# A Nanobody against a Helix-Turn-Helix Protein: Worked Problems in Interface Design

The target is a helix-turn-helix domain protein, and the binder is a nanobody of 118 residues.

Target sequence: MNYKEMMALRCAYNHGLKTAETRAAACLYVKLRRAGLLEQLKAQQETPAPTARKKISERANPSDVNQLVNWMTSKYGRQAALARQLGVSACLVERVKNTGTCTQETLSRLKTAQQNIIKLEKKNENKRKRV

Starting binder sequence: QVQLQESGGGLVQPGGSLRLSCAASGSIDNILAIGWYRQVPGKERELVATITSGGTPLFADSARGRFTISRGNAKNTVYLQMNNLKPEDTAVYYCWSIGYDDYYEETWGQGTQVTVSS

Predicted structure:
Amino acid sequence: MNYKEMMALRCAYNHGLKTAETRAAACLYVKLRRAGLLEQLKAQQETPAPTARKKISERANPSDVNQLVNWMTSKYGRQAALARQLGVSACLVERVKNTGTCTQETLSRLKTAQQNIIKLEKKNENKRKRV
Amino acid sequence: QVQLQESGGGLVQPGGSLRLSCAASGSIDNILAIGWYRQVPGKERELVATITSGGTPLFADSARGRFTISRGNAKNTVYLQMNNLKPEDTAVYYCWSIGYDDYYEETWGQGTQVTVSS
């Protein structure tokens, strides 16, 4: 588990996803904080390699991110479905919604999940038997 | 459930080295971090070093630069290499892990004595 993974699980715990895994990560956070080790863990995750920082600046186009955010907020349940499709915490998806920013890699993964959700929504519409 | 068994403690002269081993068994796939605490009599246990499930080693200030922590290839054994030992390093060393199953699980070993002779 790296710093980002621990923080994502702790965030999910704090937002009410109370599983054994999220609780254990929240507890690990407290242990590392009390020992003064959080910055050491963060620094190892965020290596000071200049090339890595410049690669991280590959932000997705804000217009493309906004289009995804508008789609996800236009129907109840899509935000949670994105998190399930990607196996990511609800906090990550909510952060993209609230900031309107993410990396191009994250956007590409979200778009793939979006297509799967659209396909599932069409299946559910067919199952509801029209009256 | 996780169970932890330490070995490798002993008596060593100042400036010497020791290697502690911790064998983990049971539900080890769900361990998030495993490492070492130490306790000087009359004081609280303090975290010395730990390694996360992702392989990230972390060290208390007292251990940084002198100690290293590693996992065996089978991922069920953790080693603490202690170099340039000082009398202040004299303590009972406990293997420790944190993980999950149906509930949060923190596990402690029985402890192994490390004595650095003055």
């Amino acid at each position: 588990m790296n710093y980002k993974e621990m923080m994502a699980l702790r965030c999910a715990y704090n937002h009410g996803l109370k599983t054994a895994e999220t609780r254990a990560a929240a507890c690990l956070y407290v242990k590392l904080r009390r020992a003064g080790l959080l910055e050491q863990l963060k620094a190892q995750q965020e290596t000071p390699a200049p090339t890595a920082r410049k690669k991280i600046s590959e932000r997705a186009n804000p217009s493309d991110v906004n289009q995804l955010v508008n789609w996800m907020t236009s129907k109840y349940g899509r935000q949670a479905a994105l998190a399930r499709q990607l196996g990511v915490s609800a906090c990550l998806v909510e952060r993209v919604k609230n900031t309107g920013t993410c990396t191009q890699e994250t956007l590409s993964r979200l778009k793939t999940a979006q297509q799967n959700i659209i396909k599932l929504e069409k299946k559910n519409e067919n199952k509801r038997k029209r009256v | 459930q996780v169970q932890l068994q330490e070995s490798g403690g002993g008596l060593v002269q100042p400036g010497g080295s020791l290697r502690l081993s911790c064998a983990a068994s049971g539900s080890i796939d769900n361990i998030l971090a495993i490492g070492w605490y130490r306790q000087v009599p009359g004081k609280e246990r303090e975290l010395v070093a730990t390694i996360t499930s992702g392989g990230t080693p972390l060290f208390a200030d007292s251990a940084r630069g002198r100690f290293t922590i590693s996992r065996g290839n089978a991922k069920n054994t953790v080693y603490l290499q202690m170099n340039n030992l000082k009398p202040e390093d004299t303590a009972v060393y406990y293997c420790w892990s944190i993980g999950y199953d149906d509930y949060y699980e923190e596990t402690w070993g029985q402890g192994t004595q490390v004595t650095v002779s003055s």

No one has measured binding here; every structure and every outcome below comes from a structure prediction model. Residues are numbered sequentially along each chain, not by an antibody scheme.

The site under study lies mostly on the target's helices, from A20 to Q44, with E5 and the N-terminal residues M1 and N2 beside it. It offers alanines and leucines for packing, K31 and R23 as positive charges, E5 and E21 as negative ones, and Q40 and Q44 as polar partners. The starting binder has no pose the model trusts, so its contacts cannot be listed. In each problem, substitutions are made in the template, the best design so far.

## 1. L32->F, Y100->H, D102->E

Problem. The template is the starting binder. L32 lies in CDR1, Y100 and D102 in CDR3, and none has a reliable contact to report. In the computational model, does this triple substitution tighten or loosen the complex with the target?

Solution. It is predicted to loosen the complex, plainly but not drastically. F32, H100 and E102 have no dependable placement either, so no contact explains the drop, and the three effects cannot be separated. The template stays as it was.

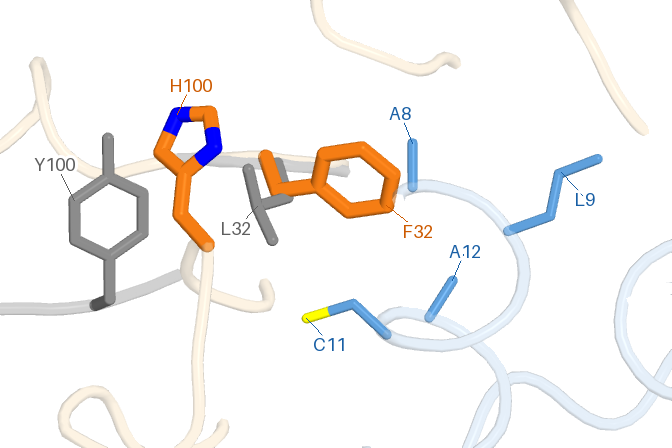
L32->F and Y100->H in close-up, with the old binder laid onto the new pose: old side chains gray, new ones orange, and target residues A8, L9, C11 and A12 blue. Each close-up shows one of several predicted models, with close polar atoms joined by dashes; the text follows the consensus of the predictions, so the two can differ.

## 2. T56->N, D102->N, Y104->I

Problem. T56 is in CDR2; D102 and Y104 are in CDR3. The template still lacks a trusted pose, so the old contacts are unknown. Classify the effect of this mutant on interface affinity: enhancing, neutral, or detrimental?

Solution. Enhancing, by a large predicted margin, and the model now commits to a pose. N56 packs against the target's L41 and hydrogen-bonds to its Q44, I104 packs on R23 and C27, and N102 only grazes A20. A polar side chain facing Q44 and a greasy one near C27 are plausible contributors, though the trio came together and the credit is shared. All three substitutions enter the template.

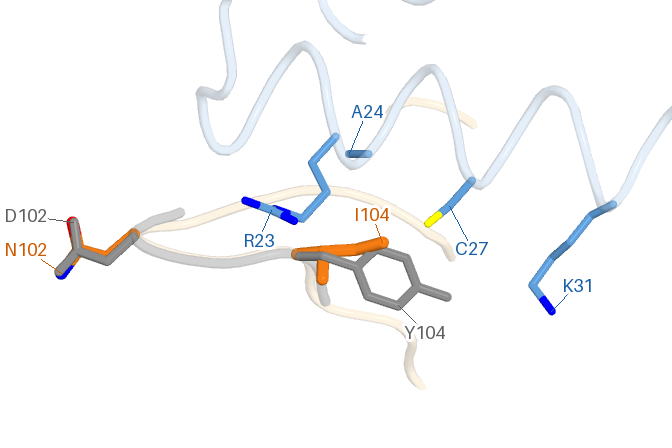
Y104->I and D102->N in close-up, with target residues R23, A24, C27 and K31.

## 3. L58->Y, G99->D, Y103->I

Problem. In the template, L58 of CDR2 packs among the target's L32, L37, Q40 and L41. In CDR3, G99 lightly touches A24 and Y103 lightly touches A20. Any predicted binding penalty from this mutant?

Solution. Yes, a large one, and the trusted pose is lost, leaving no new contacts to read. L58 had the most to lose: tyrosine is bulkier and more polar than leucine, which may suit a leucine-lined patch poorly. The other two changes may share the blame. The template is kept.

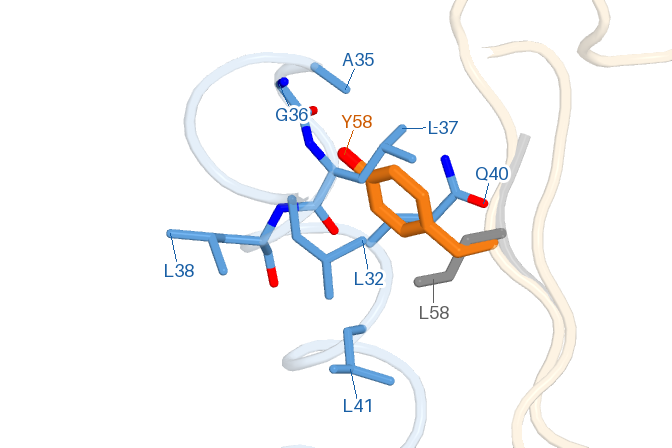
L58->Y in close-up, the variant laid onto the earlier design's pose, with target residues L32, A35, G36, L37, L38, Q40 and L41.

## 4. G54->R, L58->F, N102->G

Problem. G54 in CDR2 brushes the target's M1, L58 sits in its leucine-rich patch, and N102 in CDR3 grazes A20. Had this mutant been chosen, would the binder be expected to hold onto the target more firmly?

Solution. No, far less firmly, according to the model. No reliable pose survives, so the contacts of R54, F58 and G102 are unknown. Phenylalanine is nonpolar like leucine but larger, so a poor fit at 58 is one possible reason; the trial does not isolate it. None of the three is carried forward.

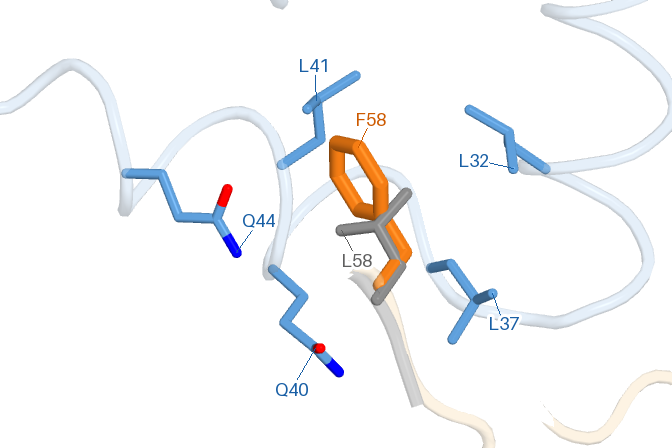
L58->F in close-up, the variant laid onto the earlier design's pose, with target residues L32, L37, Q40, L41 and Q44.

## 5. L32->F, S53->Y, N56->L

Problem. L32 in CDR1 packs on the target's M1, A24 and A25. In CDR2, the S53 side chain hydrogen-bonds to the backbone of M1, while N56 packs on L41 and hydrogen-bonds to Q44. In the computational model, does the mutant tighten or loosen the complex?

Solution. It loosens the modelled complex severely, and the pose is no longer trustworthy. A leucine side chain at 56 cannot hydrogen-bond to Q44, which probably hurts, but the changes at 32 and 53 cannot be excluded. The template is unchanged.

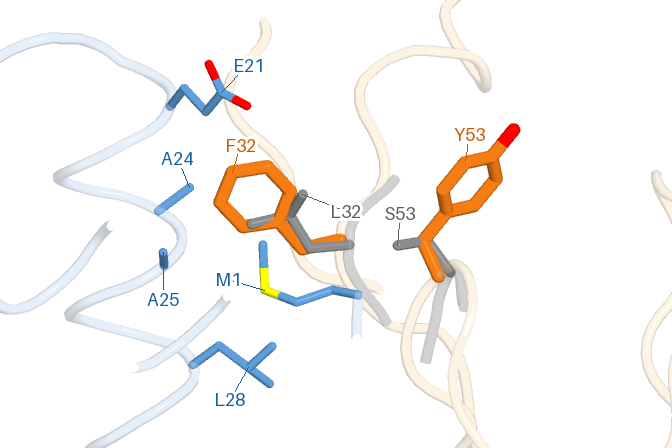
L32->F and S53->Y in close-up, the variant laid onto the earlier design's pose, with target residues M1, E21, A24, A25 and L28.

## 6. W96->R, Y100->M, E106->Y

Problem. All three positions are in CDR3. W96 packs on the target's K31, E106 forms a salt bridge with that same lysine, and Y100 packs on A20, E21 and A24. Classify the predicted effect on interface affinity: enhancing, neutral, or detrimental?

Solution. Detrimental, and heavily so, with no dependable pose remaining. The likely reason is charge: the mutant removes the negative partner of K31 and adds a positive arginine at a position that faced it. How much M100 contributes is unresolved. The template stands.

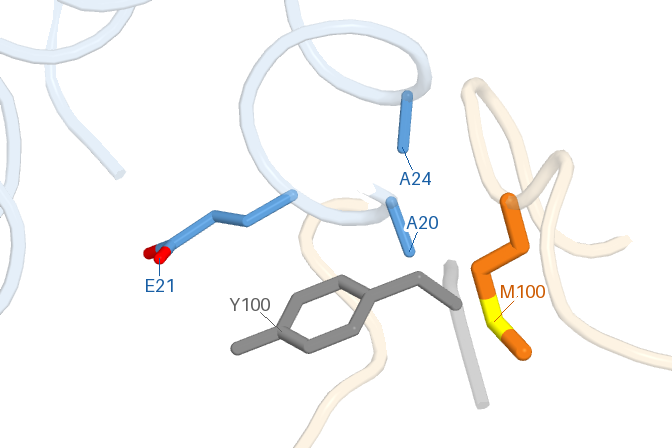
Y100->M in close-up, the variant laid onto the earlier design's pose, with target residues A20, E21 and A24.

## 7. Y100->D

Problem. This substitution tests Y100 alone, the CDR3 residue resting on the target's A20, E21 and A24. Any predicted binding penalty from it?

Solution. Yes, a large penalty, and the model loses its confident pose. With only one change, the loss belongs to position 100. Aspartate is small and charged; it cannot replace the ring's packing on the alanines, and it carries the same negative charge as E21. The template keeps Y100.

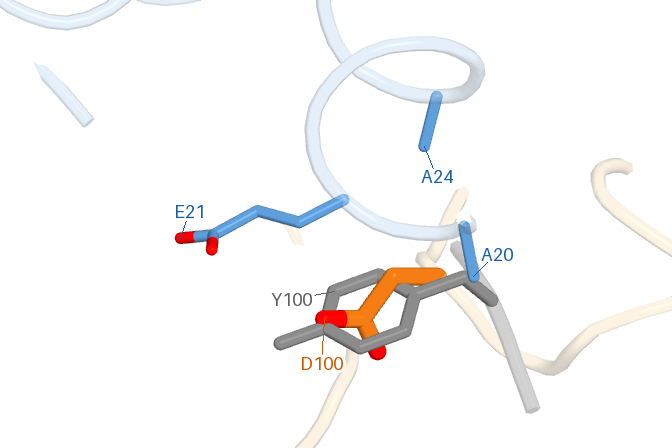
Y100->D in close-up, with target residues A20, E21 and A24.

## 8. N56->T

Problem. N56 of CDR2 packs on the target's L41 and hydrogen-bonds to Q44. Threonine is what the starting binder had here. Had this substitution been chosen, would the binder be expected to hold on more firmly?

Solution. No, much less firmly in the model, and the trusted pose disappears. This isolates N56 as important within the template. Threonine is also polar, but it is shorter and lacks the amide group, so it may not make the same contact with Q44. N56 remains.

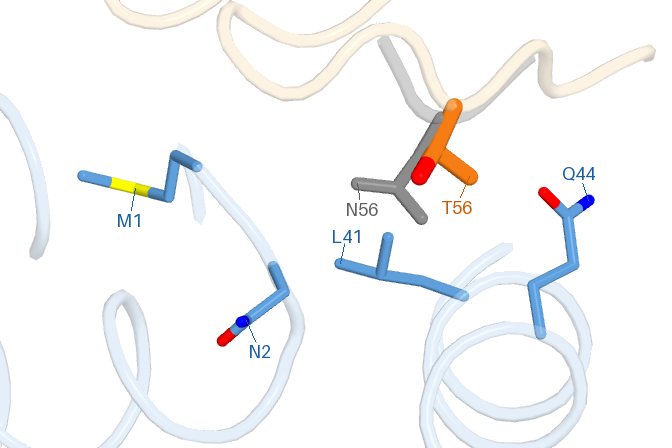
N56->T in close-up, with target residues M1, N2, L41 and Q44.

## 9. L32->I, T52->S, Y100->K

Problem. L32 packs on the target's M1, A24 and A25; the T52 side chain, in CDR2, hydrogen-bonds to the backbone of M1; Y100 packs on A20, E21 and A24. In the computational model, does the mutant tighten or loosen the complex?

Solution. It loosens the complex by a wide predicted margin, and no reliable pose is left. L32->I and T52->S are mild changes in chemistry, whereas Y100->K swaps an aromatic ring for a charged chain beside alanines. That makes lysine the likeliest culprit, not a proven one. The template is retained.

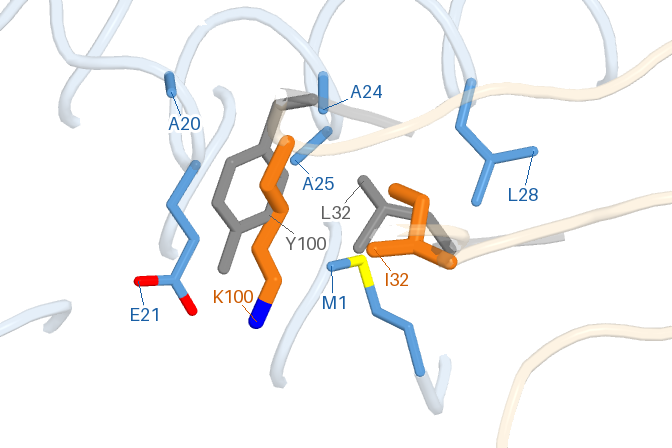
L32->I and Y100->K in close-up, with target residues M1, A20, E21, A24, A25 and L28.

## 10. P57->Y

Problem. P57 in CDR2 hydrogen-bonds to the target's Q44 through its own backbone. Classify the predicted effect of the substitution on interface affinity: enhancing, neutral, or detrimental?

Solution. Neutral: the prediction is about the same as before. Y57 makes the same backbone hydrogen bond to Q44, and since the side chain is not what makes it, exchanging side chains plausibly costs little. With no gain to justify it, the substitution is not carried forward.

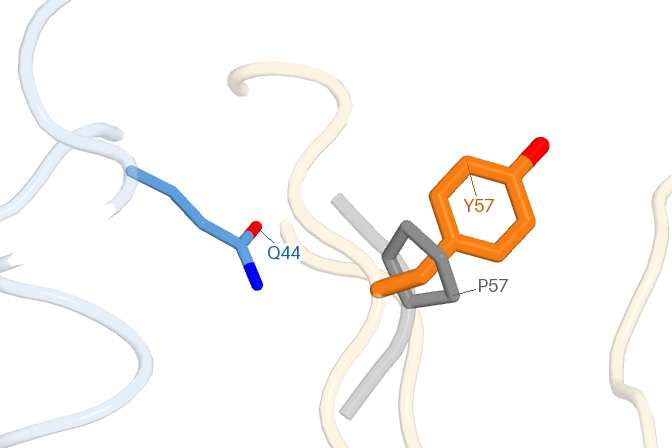
P57->Y in close-up, the old binder laid onto the new pose, with target residue Q44.

## 11. N102->I

Problem. N102 in CDR3 makes only a marginal contact with the target's A20. Any predicted binding penalty from this substitution?

Solution. Yes, a plain one. I102 grazes A20 just as N102 did, so the contacts do not explain the loss. The template keeps N102.

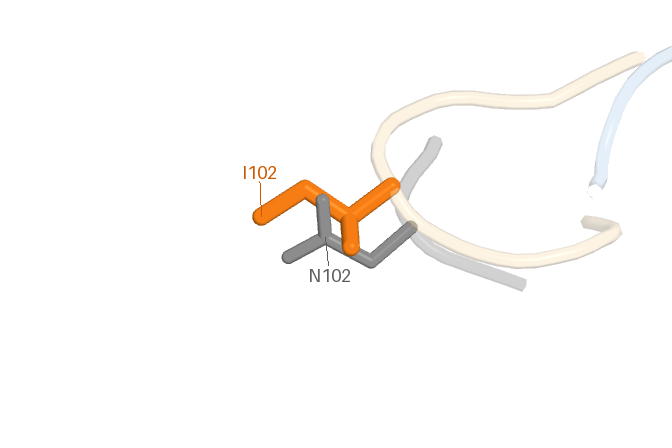
N102->I in close-up; no target residue is close enough to be drawn.

## 12. L32->F, S53->N, Y100->F

Problem. L32 packs on the target's M1, A24 and A25, the S53 side chain hydrogen-bonds to the backbone of M1, and Y100 packs on A20, E21 and A24. Had this mutant been chosen, would the binder be expected to hold on more firmly?

Solution. No, less firmly, though the predicted pose survives. F32 keeps all its predecessor's contacts, and N53 keeps the hydrogen bond and packs on M1 as well. F100 loses A24, but the binder's E105 now packs there. Such a balanced exchange does not clearly explain the drop, nor show which change causes it. The template is unchanged.

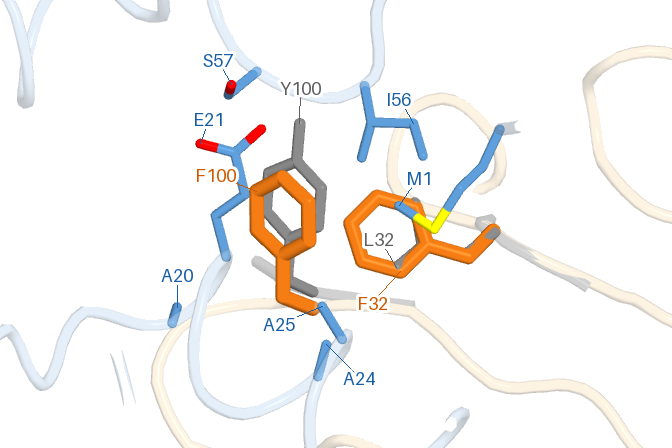
L32->F and Y100->F in close-up, the old binder laid onto the new pose, with target residues M1, A20, E21, A24, A25, I56 and S57.

## 13. G54->R

Problem. G54 in CDR2 barely reaches the target's M1. In the computational model, does this substitution, now made alone, tighten or loosen the complex?

Solution. It is predicted to tighten the complex, by a clear step. R54 packs on M1 and N2 and forms a salt bridge with E5. Glycine has no side chain to offer; arginine brings length and a positive charge to an acidic neighbor, the probable source of the gain. R54 joins the template.

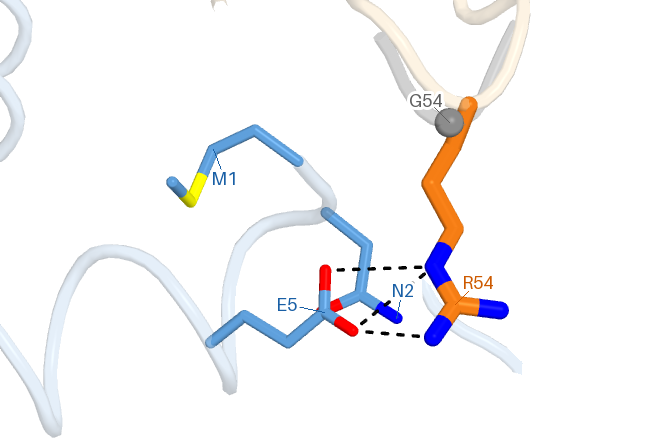
G54->R in close-up, with target residues M1, N2 and E5.

## 14. R54->F

Problem. R54 packs on the target's M1 and N2 and pairs with E5. Classify the predicted effect of this substitution on interface affinity: enhancing, neutral, or detrimental?

Solution. Detrimental, by a large margin. F54 still packs on M1 and N2, but the salt bridge is gone, because phenylalanine has no charge to offer E5. That loss fits the direction of the result, though it may not account for its full size. The template keeps R54.

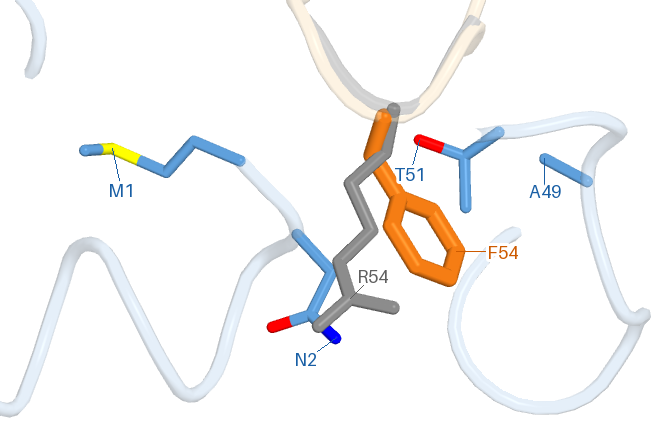
R54->F in close-up, the old binder laid onto the new pose, with target residues M1, N2, A49 and T51.

## 15. Y103->E

Problem. Y103 in CDR3 has only a fleeting contact with the target's A20. Any predicted binding penalty from this substitution?

Solution. None, and no bonus either. E103 has no lasting contact with the target, while the binder's N56 now also packs on Q44. Y103 contributed little contact to begin with, which probably explains why replacing it matters so little. The template retains Y103.

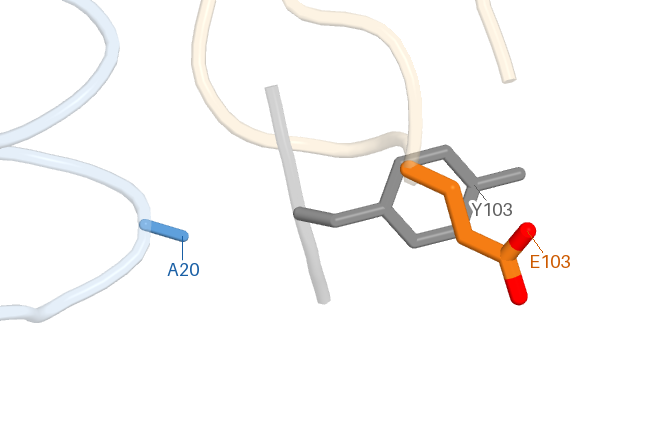
Y103->E in close-up, with target residue A20.

## 16. D29->S, P57->T, E105->I

Problem. D29 in CDR1 and E105 in CDR3 have no stable contact with the target, and P57 in CDR2 hydrogen-bonds to Q44 through its backbone. Had this mutant been chosen, would the binder be expected to hold on more firmly?

Solution. Yes, more firmly, by a clear predicted step. Yet S29 and I105 also lack stable contacts, and T57 keeps the same backbone hydrogen bond. The contacts therefore do not explain the gain, and it cannot be assigned to any one change. All three enter the template.

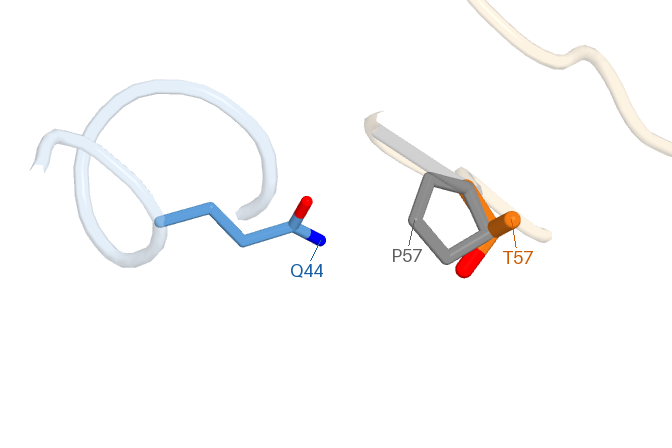
P57->T in close-up, with target residue Q44.

## 17. T57->M, L58->I, I98->M

Problem. T57 hydrogen-bonds to the target's Q44 through its backbone, L58 packs on L32, L37, Q40 and L41, and I98 in CDR3 packs on C27 and L28. In the computational model, does the mutant tighten or loosen the complex?

Solution. It loosens the modelled complex greatly. M57 keeps its backbone bond, but I58 no longer reaches L32, and M98 trades L28 for K31. Lost nonpolar packing against two leucines is a reasonable explanation, with the shares of 58 and 98 unresolved. The template stays as it was.

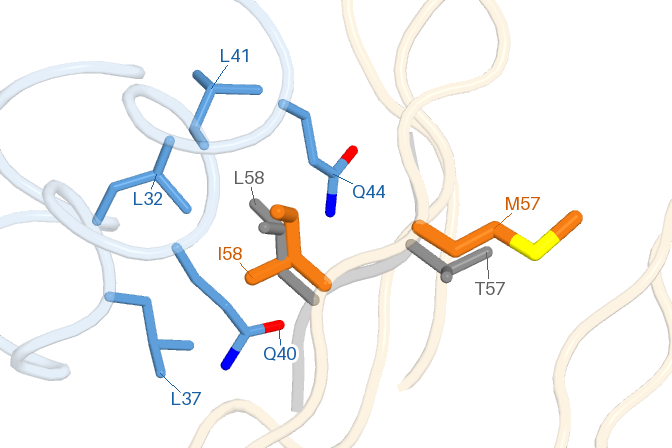
L58->I and T57->M in close-up, with target residues L32, L37, Q40, L41 and Q44.

## The best design

The best predicted design is the template from Problem 16. It differs from the starting binder by D29->S, G54->R, T56->N, P57->T, D102->N, Y104->I and E105->I, and is predicted to be far better, with a confident interface.

Final binder sequence: QVQLQESGGGLVQPGGSLRLSCAASGSISNILAIGWYRQVPGKERELVATITSRGNTLFADSARGRFTISRGNAKNTVYLQMNNLKPEDTAVYYCWSIGYDNYIIETWGQGTQVTVSS

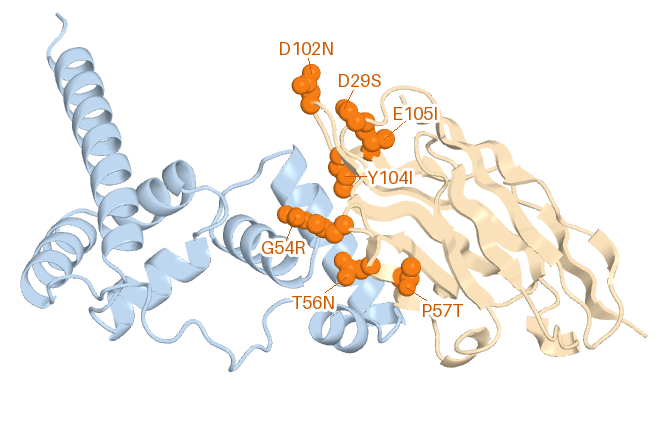
The whole final complex, target pale blue and binder pale orange, with the side chains that differ from the start as orange spheres.

## What this target wants from a binder

The predictions favor a nonpolar center with polar and charged contacts around it. L58 meets the target's L32, L37, Q40 and L41; tyrosine, phenylalanine and isoleucine there all appear in losing mutants, though never alone, so keeping leucine is prudent rather than proven. I98 and I104 supply nonpolar packing around C27, and L32 does so at M1 and A24.

Position 100 favors tyrosine against A20, E21 and A24. Aspartate fails there on its own, and no replacement tried in combination helps. Position 56 favors asparagine, which reaches both L41 and Q44; going back to threonine alone costs the confident pose.

Charge should match its neighbor. R54 suits E5, and single changes support it in both directions. E106 pairs with K31 beside W96, but that pair was only tested together. At M1, the side chains of T52 and S53 hydrogen-bond to the backbone, and there is no evidence that changing them helps.

Position 57 bonds through its backbone and tolerates tyrosine, while 103 tolerates glutamate. Light contact is no guarantee of freedom, however: N102->I is predicted to weaken binding without a visible cause. The predictions advise against putting charge on the alanine surface, giving up the partners of E5 or Q44, and reshaping the leucine patch without testing each change alone.